Side-chain swaps in a minibinder against a Chloroflexota cupin

This site on a cupin from Chloroflexota poses a mixed chemical problem. Its strands and loops present nonpolar side chains, charges of both signs and exposed backbone, and a binder has to cover them while making up for the water it displaces. The binder here is a helical miniprotein of 91 residues. All structures are generated by a model, and all effects on binding are predicted from those structures rather than measured.

Target sequence: MYFFDESELTEINRAEGVVLKTLWGEKIMMSLVELSAGAIVPEHVHENEQAGLVLEGEFEFIIGNESKLISKGEYYMIPGNIPHKVITGTKPARALDIFSPPREDYKR

Starting binder: DLAFVIAFYQIVQGAKLRLAEYQQQLVEARKRVKKSKAQAGKKGKKGQQQAKEDEADKADLEFQVQSAELQIPNTQRLLAAAIKEYIAENQ

Computed backbone of the complex, before any changes:
């Protein structure tokens, strides 16, 4: 199977207002992140390298000691083991995250 | 805008309800971790695997509690701003 509808992705209710829809192969994972207005992804860290692109809306992204209000069309790259946090404001947001290797905890 | 005020109010109330649910579940998860860790040496690999699973479940709930605890004040600030804007728009 090479083509997938959003309804075929693995849905994870990660936290209040934070929904992930994931798809993975051997070496990479795609995670569609849906953030409700006001949602918070608390500071966390993982060994997986993470890239991403904001698809809709905006959120404050704190990565290590830097922060930015990141919006539609903007990219980010987070090396492994760098702490990061998300604060969503008045607008809901959607982002595509890519992890390598796949996050094992995001497979269920 | 009144629609924004209503929406943020509902988000605040939902986050409070979910926080209470996560906190209750976390209390139970902590009990399971304490029990499975105490029994891990007696039950071999099966007991050690159970203790690892219980620890992971606890960590997920801790994350969810932390998220909800931060979401409430964040959304309360958004609600306050929406109320202020609504008042200004109707003067």
């Amino acid at each position: 199977m090479y083509f997938f509808d959003e309804s075929e992705l693995t849905e994870i209710n990660r936290a209040e207002g934070v929904v992930l829809k994931t798809l993975w192969g051997e070496k990479i994972m795609m995670s569609l992140v849906e953030l409700s207005a006001g949602a918070i992804v608390p500071e966390h860290v993982h060994e997986n390298e993470q890239a991403g692109l904001v698809l809709e809306g905006e959120f404050e992204f704190i990565i290590g000691n830097e922060s930015k209000l990141i919006s539609k069309g903007e990219y980010y790259m987070i090396p492994g083991n760098i702490p990061h946090k998300v604060i969503t404001g008045t607008k809901p947001a959607r982002a595509l995250d890519i992890f390598s290797p796949p996050r094992e905890d995001y497979k269920r | 805008d009144l629609a924004f005020v209503i929406a943020f109010y509902q988000i605040v109330q939902g986050a409070k309800l979910r926080l209470a649910e996560y906190q209750q579940q976390l209390v139970e998860a902590r009990k399971r971790v304490k029990k499975s860790k105490a029994q891990a040496g007696k039950k071999g690999k099966k007991g050690q695997q159970q203790a690892k699973e219980d620890e992971a479940d606890k960590a997920d709930l801790e994350f969810q509690v932390q998220s909800a605890e931060l979401q409430i004040p964040n959304t309360q600030r958004l609600l306050a701003a929406a109320i202020k804007e609504y008042i200004a728009e109707n003067q």

The starting binder makes most of its contacts through helix 2, from Asp60 to Leu78. Helix 1 adds Phe8, which rests on target Thr90, and Arg18, which forms a salt bridge with target Glu16. Each variant is made from and compared with the baseline, meaning the best design up to that point.

The variant combining p.Gln71His and p.Leu78Thr has an estimated affinity far below that of the baseline. On helix 2, binder Gln71 lies against target Glu16, Gly38 and Ala39, while binder Leu78 covers the target's Gly89 and Thr90 loop. The variant cannot be placed reliably on the target, so its contacts are unknown. Either the rigid ring at 71 or the shorter, more polar side chain at 78 could be responsible, and neither swap is kept.

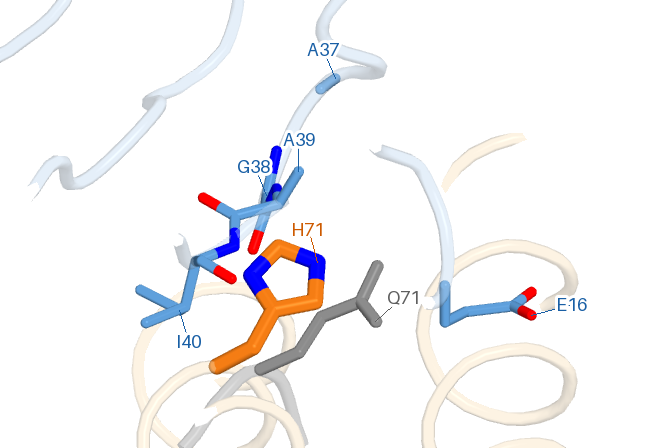
The p.Gln71His swap, laid onto the baseline pose, with the old side chain gray, the new one orange and target Glu16 and Ala37 to Ile40 blue. Dashes in these pictures mark polar contacts in a single prediction; the discussion ignores those that don't recur across predictions.

The modelled complex bearing p.Ile11Arg is likely about as tight as the baseline complex. Both side chains at this helix 1 position only graze target Ala37. Elsewhere, binder Gln71 trades its packing against target Glu16 for a hydrogen bond to that residue's backbone, and binder Gln64 loses its bond to the backbone of target Arg14. These shifts appear to matter little overall, and Ile11 stays.

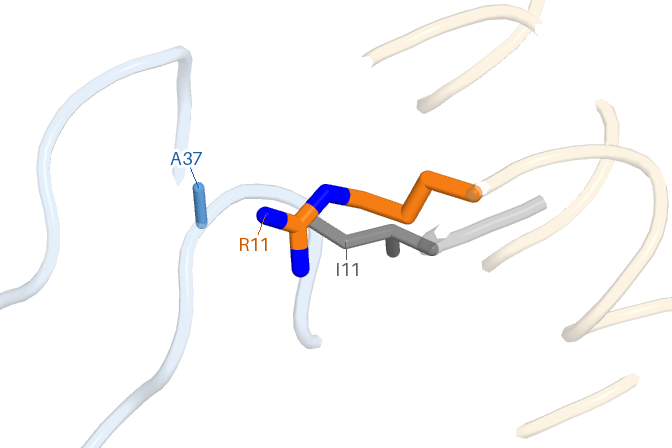
The p.Ile11Arg swap beside target Ala37.

In the prediction, p.Gln64Lys pushes binding sharply downward. Binder Gln64, on helix 2, hydrogen-bonds to the backbone of target Arg14 and sits against target Ala15, whereas the lysine variant has no dependable bound structure. A positive charge so near an arginine and a nonpolar methyl group is a plausible cause. The swap is dropped.

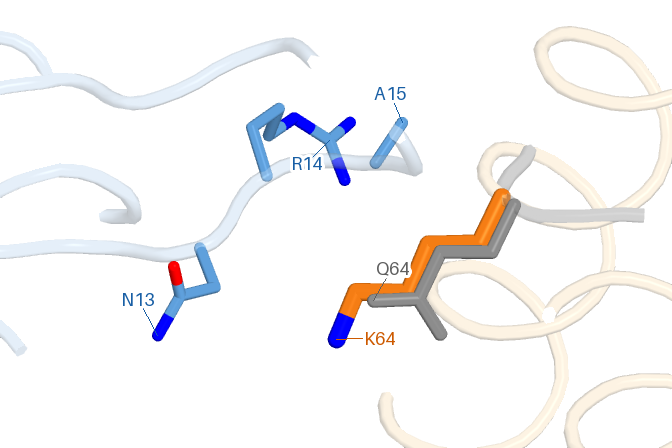
The p.Gln64Lys swap on the baseline pose, with target Asn13, Arg14 and Ala15.

The swap p.Phe63Tyr is expected to render the binder much less sticky toward the target. The ring of binder Phe63 reaches from helix 2 to nestle among target Arg14, Ala15, Pro42 and His44. Tyrosine adds only a hydroxyl, yet the model no longer settles on a binding mode. The hydroxyl may lack room, or may lose its water without finding a partner. Phe63 is retained.

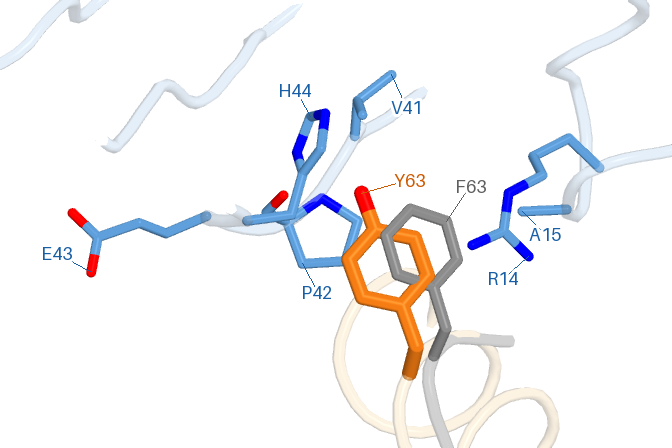
The p.Phe63Tyr swap on the baseline pose, among target Arg14, Ala15, Pro42 and His44.

The computed interface for p.Leu78Ser is far worse than that of the baseline. Leucine at this binder position covers target Gly89 and Thr90, and with serine the binder's placement becomes uncertain. Serine is probably too short and polar to cover that loop. The same reading fits the earlier variant containing Thr78, although that one also carries another swap. Leu78 stays.

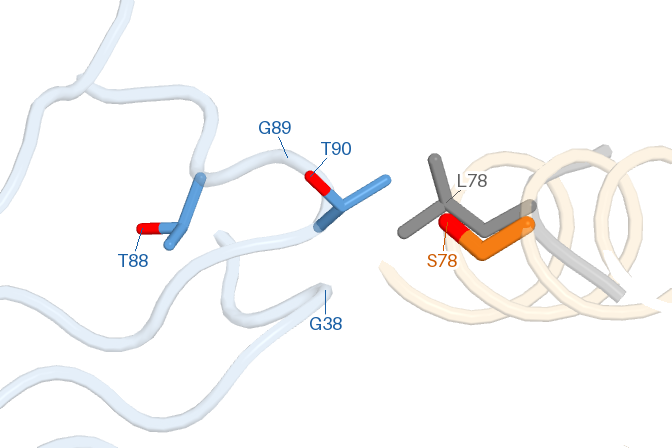
The p.Leu78Ser swap on the baseline pose, with target Gly38 and Thr88 to Thr90.

Once p.Gln66Leu is introduced, the predicted interaction strengthens. This helix 2 position leans on target Pro42 both before and after the swap. The gain therefore seems to come from the character of the contact, since proline's hydrocarbon ring is better matched by leucine than by a polar amide. This variant becomes the baseline.

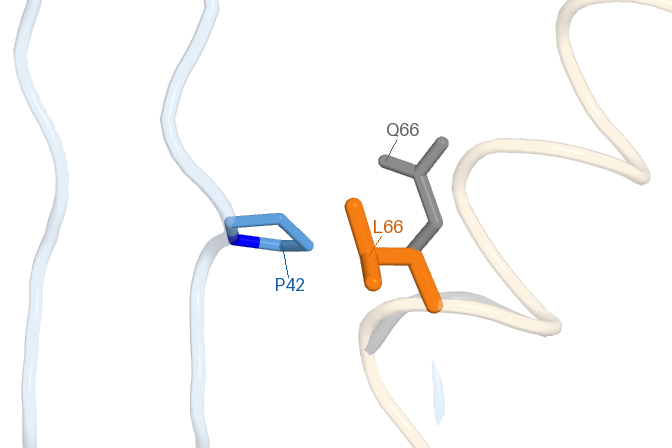
The p.Gln66Leu swap beside target Pro42.

The p.Phe4Leu variant's affinity is estimated to be close to that of the baseline. Binder position 4 lies near the start of helix 1, where neither residue keeps a lasting contact with the target. Exchanging one nonpolar group for another there has little to act on, and the baseline is unchanged.

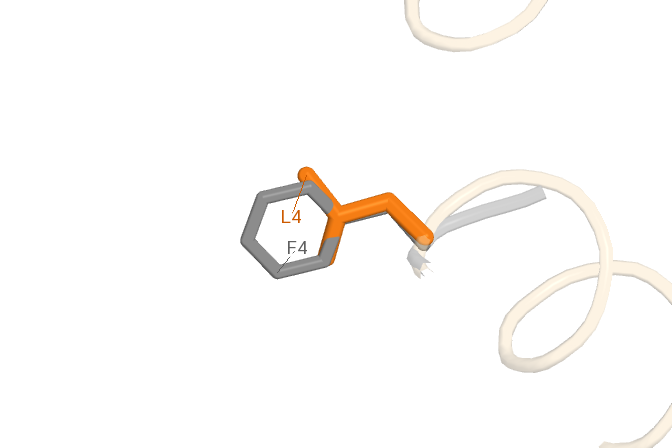
The p.Phe4Leu swap, with no target residue near enough to draw.

With p.Gln71Phe, the modelled complex is likely looser than with the baseline. The ring meets the same target residues as the glutamine: Glu16, Gly38 and Ala39. Binder Ala15 gains a contact with target Glu16, but packing is lost between binder Phe8 and target Thr90, binder Arg18 and target Glu16, and binder Gln64 and target Ala15. This suggests that the bulky ring fits only by unsettling other parts of the interface. It is not carried forward.

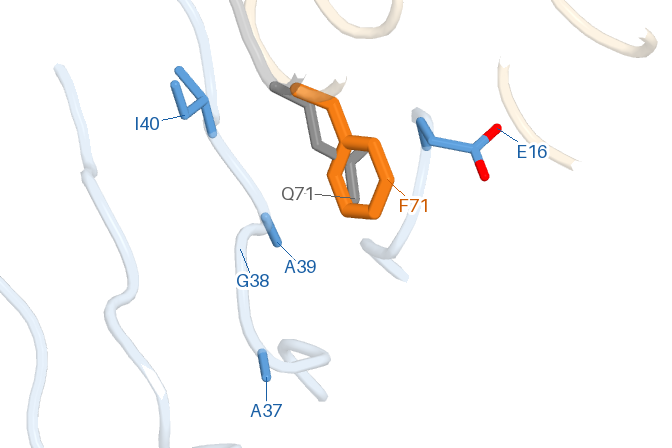
The p.Gln71Phe swap with target Glu16 and Ala37 to Ile40.

Together, p.Phe8Leu and p.Leu66Lys push predicted binding steeply downward. In the baseline, binder Phe8 rests on target Thr90 and binder Leu66 on target Pro42; the variant yields no trustworthy complex. A smaller residue at 8 may fall short of the threonine, and a charged one at 66 may suit the proline poorly, but the two effects cannot be separated. Both swaps are dropped.

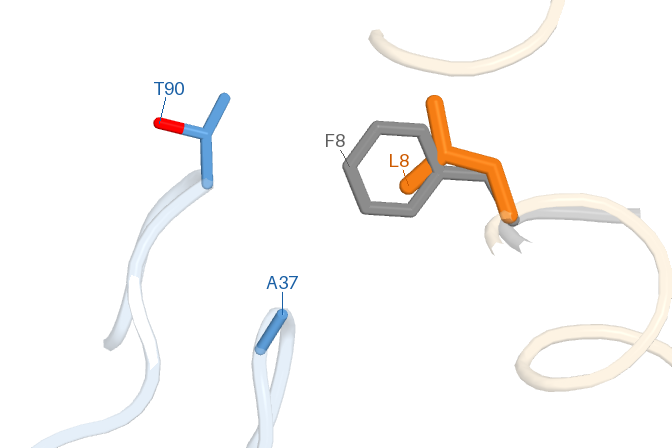
The p.Phe8Leu swap on the baseline pose, with target Ala37 and Thr90.

The pair p.Phe4Leu and p.Gln64Leu is predicted to make the binder far stickier toward the target. Binder Leu4 still has no stable contact, and that swap alone changes little, so Leu64 is the likelier source of the gain. It gives up the glutamine's hydrogen bond to the backbone of target Arg14 and keeps the contact with target Ala15. A nonpolar partner for that methyl group appears to be worth more than the bond, which also fits the poor result with lysine.

The surrounding contacts shift as well. Binder Ala15 now touches target Glu16, binder Tyr22 hydrogen-bonds to that glutamate, and binder Ser67 meets target Ala15. Meanwhile, binder Asp60 loses its salt bridge to target Arg14, binder Ser67 its bond to the backbone of target Ile40, and binder Gln71 its contact with target Gly38. Both swaps enter the baseline.

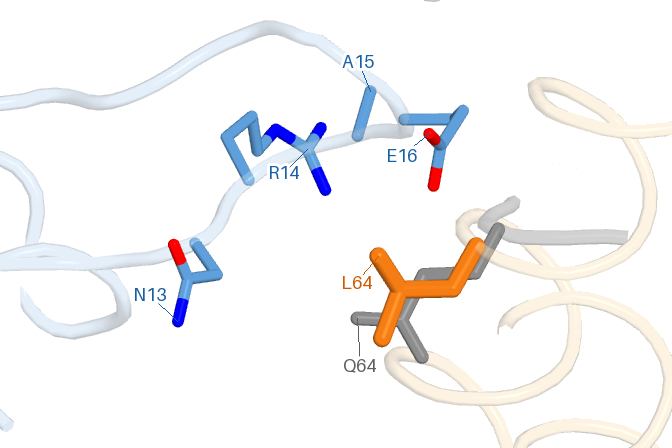
The p.Gln64Leu swap with target Asn13 to Glu16.

For p.Ser67Val, the computed interface is much poorer than the baseline's. Binder Ser67, midway along the contact face of helix 2, fits against target Ala15 and Pro42 and now hydrogen-bonds to the backbone of target Glu16. With valine, no convincing bound arrangement emerges. Its branched side chain has no hydroxyl to make that bond and probably crowds the space. Ser67 stays.

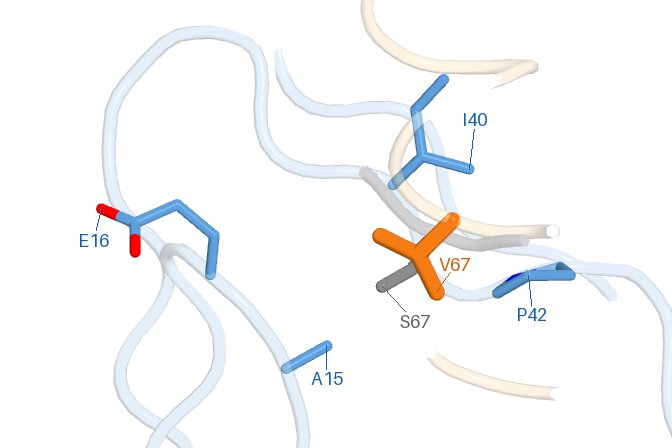
The p.Ser67Val swap among target Ala15, Glu16, Ile40 and Pro42.

Once p.Lys34Arg is introduced, the modelled interaction persists essentially unaltered. The swap preserves a positive charge on helix 1, at a position where neither side chain engages the target consistently. The baseline keeps Lys34.

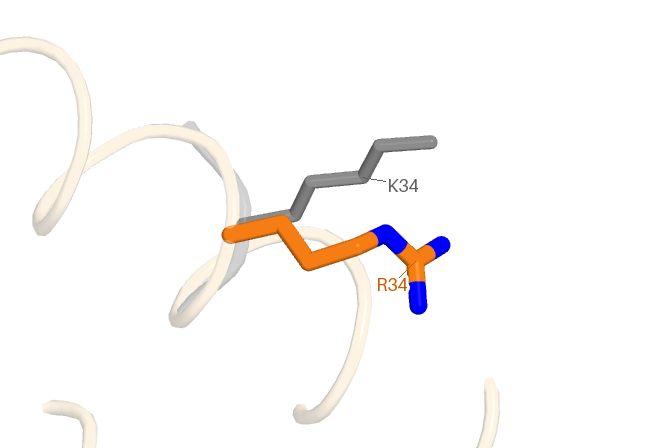
The p.Lys34Arg swap, with no target residue within drawing range.

The p.Gln71Asp variant's affinity is estimated to be far lower than the baseline's. Binder Gln71 lies against target Glu16 in this baseline, so aspartate would bring one carboxylate close to another. Repulsion is a reasonable inference, although the variant's position on the target is too uncertain to show it. The swap is not kept.

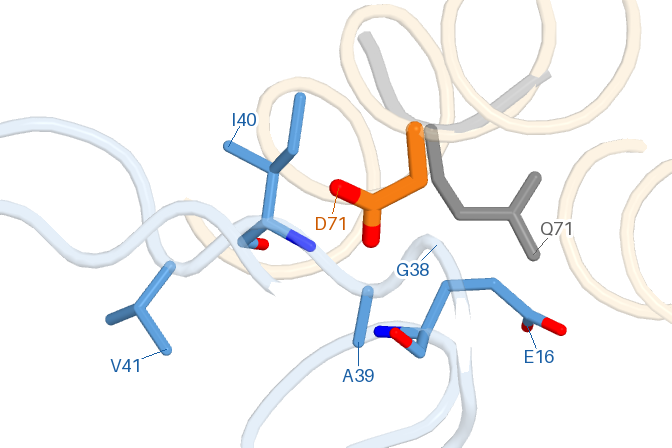
The p.Gln71Asp swap on the baseline pose, with target Glu16 and Gly38 to Val41.

The complex formed with p.Asn74Val is predicted to be much looser than with the baseline. Binder Asn74, on helix 2, hydrogen-bonds to the backbones of target Gly38 and Thr88 while lying against target Ile40. Valine makes neither bond and only brushes the isoleucine. Binder Leu78 also loses touch with target Gly89, though binder Gln71 picks up target Gly38 and Ala39. The amide seems to anchor the helix across two target strands in a way a nonpolar group cannot, and Asn74 is retained.

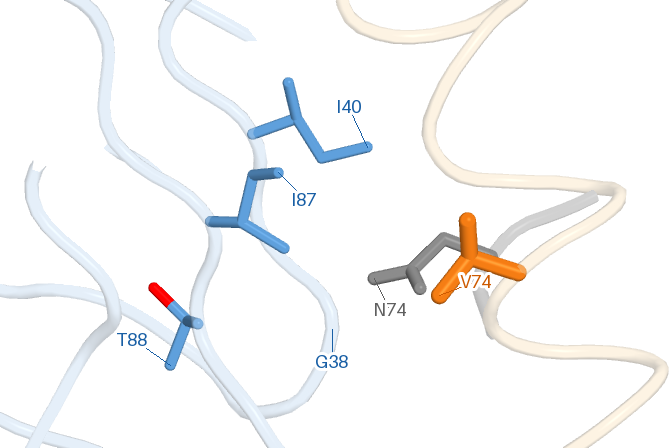
The p.Asn74Val swap with target Gly38, Ile40, Ile87 and Thr88.

Basically, p.Gly14His moves predicted binding neither up nor down. Binder position 14, on helix 1, has no persistent contact with the target as either glycine or histidine. There appears to be room for the ring but no partner for it, and the baseline stands.

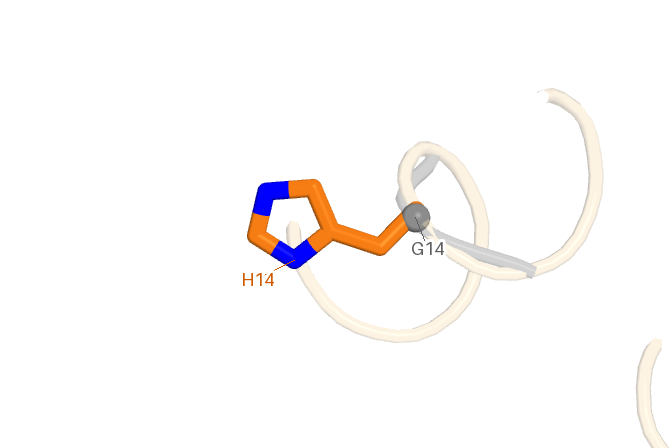
The p.Gly14His swap, with no target residue close enough to appear.

The swap p.Gln71Glu is expected to leave the binder far less sticky. Binder Glu71 touches target Gly38, but its negative charge sits close to target Glu16, the residue that the neutral glutamine rests against. Because glutamate and glutamine are nearly the same shape, charge repulsion is the likely cause, in agreement with the aspartate variant. The swap is dropped.

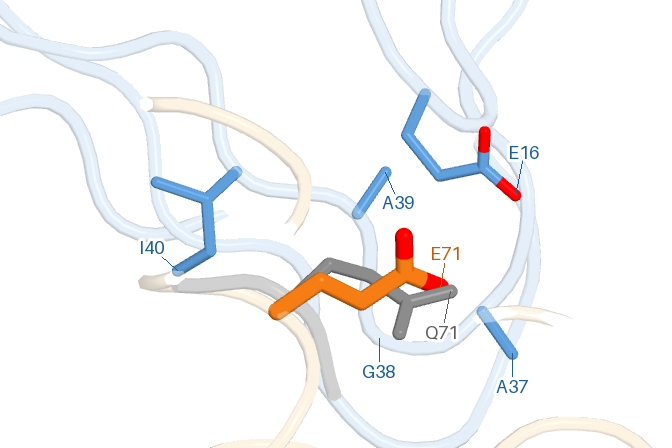
The p.Gln71Glu swap with target Glu16 and Ala37 to Ile40.

The computed interface for p.Leu4Glu is about equal to that of the baseline. Binder Leu4 holds no regular contact, and the glutamate just skims target Thr90. Aromatic, aliphatic and acidic residues all fare similarly here, suggesting a peripheral position. Leu4 stays.

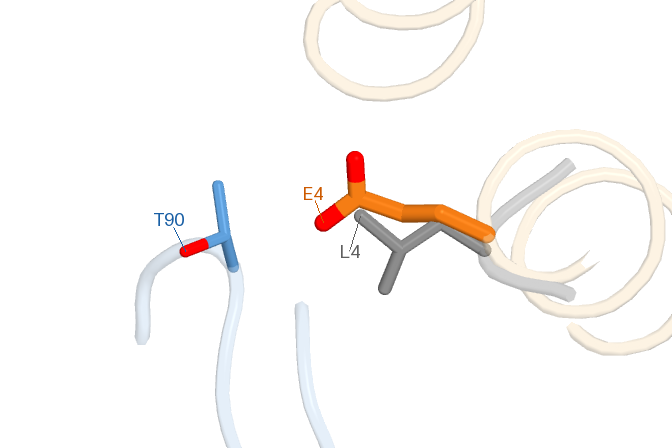
The p.Leu4Glu swap near target Thr90.

Once p.Ser67Tyr is introduced, the predicted interaction weakens greatly. A large ring replaces the small binder serine that fits against target Ala15 and Pro42 and bonds to the backbone of target Glu16, and the model finds no reliable way to seat it. Tyrosine has a hydroxyl, but presumably holds it too far out to make the same bond. As with valine, lack of space is a likely problem, and Ser67 is kept.

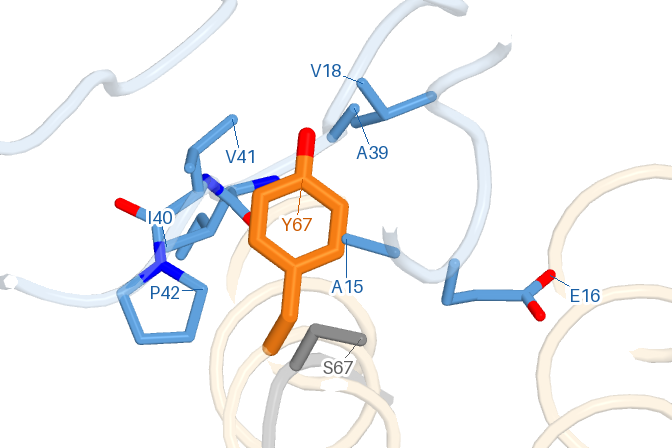
The p.Ser67Tyr swap on the baseline pose, with target Ala15, Glu16, Val18 and Ala39 to Pro42.

The p.Gln71Ala variant's affinity is estimated to be higher than that of the baseline. Where binder Gln71 presses against target Glu16, alanine makes only light contact with target Glu16, Gly38, Ala39 and Ile40, so added packing does not explain the gain. A methyl group may relieve crowding, avoid burying an amide and help stabilize the helix. A preference for a small, uncharged residue also fits the results with rings and acids here. The swap is carried forward.

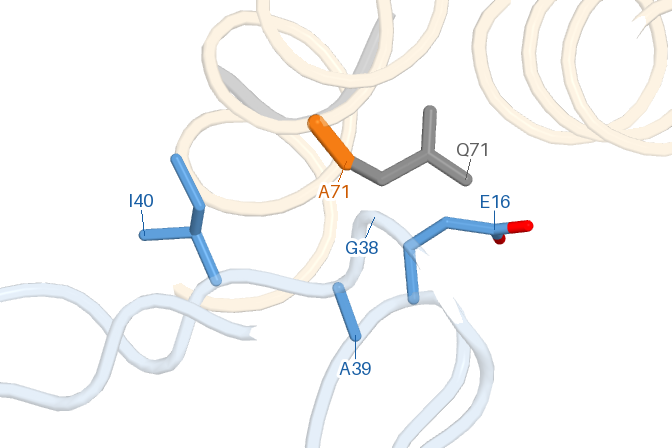
The p.Gln71Ala swap with target Glu16, Gly38, Ala39 and Ile40.

The best design overall carries p.Phe4Leu, p.Gln64Leu, p.Gln66Leu and p.Gln71Ala. It is predicted to bind far better than the starting binder, and its interface is modelled with confidence.

Final binder: DLALVIAFYQIVQGAKLRLAEYQQQLVEARKRVKKSKAQAGKKGKKGQQQAKEDEADKADLEFLVLSAELAIPNTQRLLAAAIKEYIAENQ

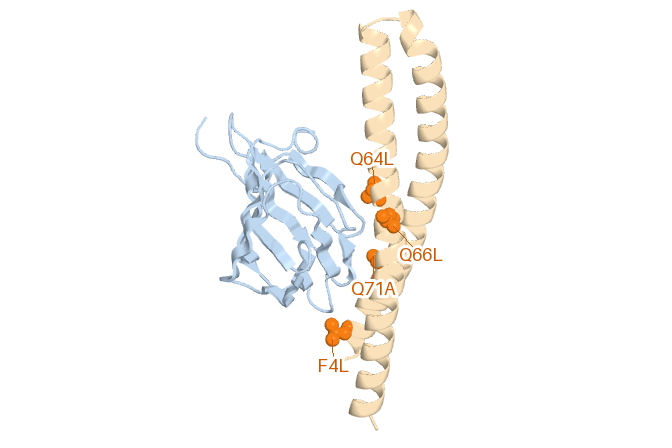
The whole final complex, with the target pale blue, the binder pale orange and the side chains that differ from the start as orange spheres.

Against this target, the predictions favor a helix that lays nonpolar side chains over target Ala15, Ile40 and Pro42 and the loop at Gly89 and Thr90. Binder Phe63 supplies a plain aromatic ring among target Arg14, Ala15, Val41, Pro42 and His44. Leucine suits binder position 64 against target Ala15, position 66 against target Pro42, and position 78 against the loop. Binder Leu70 also covers target Ile40 and Pro42, though no variant tests it.

Within that face, the predictions favor compact polar residues where target backbone is available: binder Ser67 for target Glu16, and binder Asn74 for target Gly38 and Thr88. Binder position 71 does best small and neutral. In the final model, target Glu16 is further met by binder Ala15, Arg18, Tyr22 and Ala68, binder Asp60 pairs with target Arg108, and binder Phe8 rests on target Thr90, but no variant isolates these contacts.

The changes to avoid in the binder, according to the predictions, are an acid or a bulky ring at 71, lysine at 64, a hydroxyl on the ring at 63, larger side chains at 67, loss of the amide at 74 and a small polar residue at 78. The swaps tried at binder positions 4, 11, 14 and 34, which have little or no contact with the target, make little predicted difference.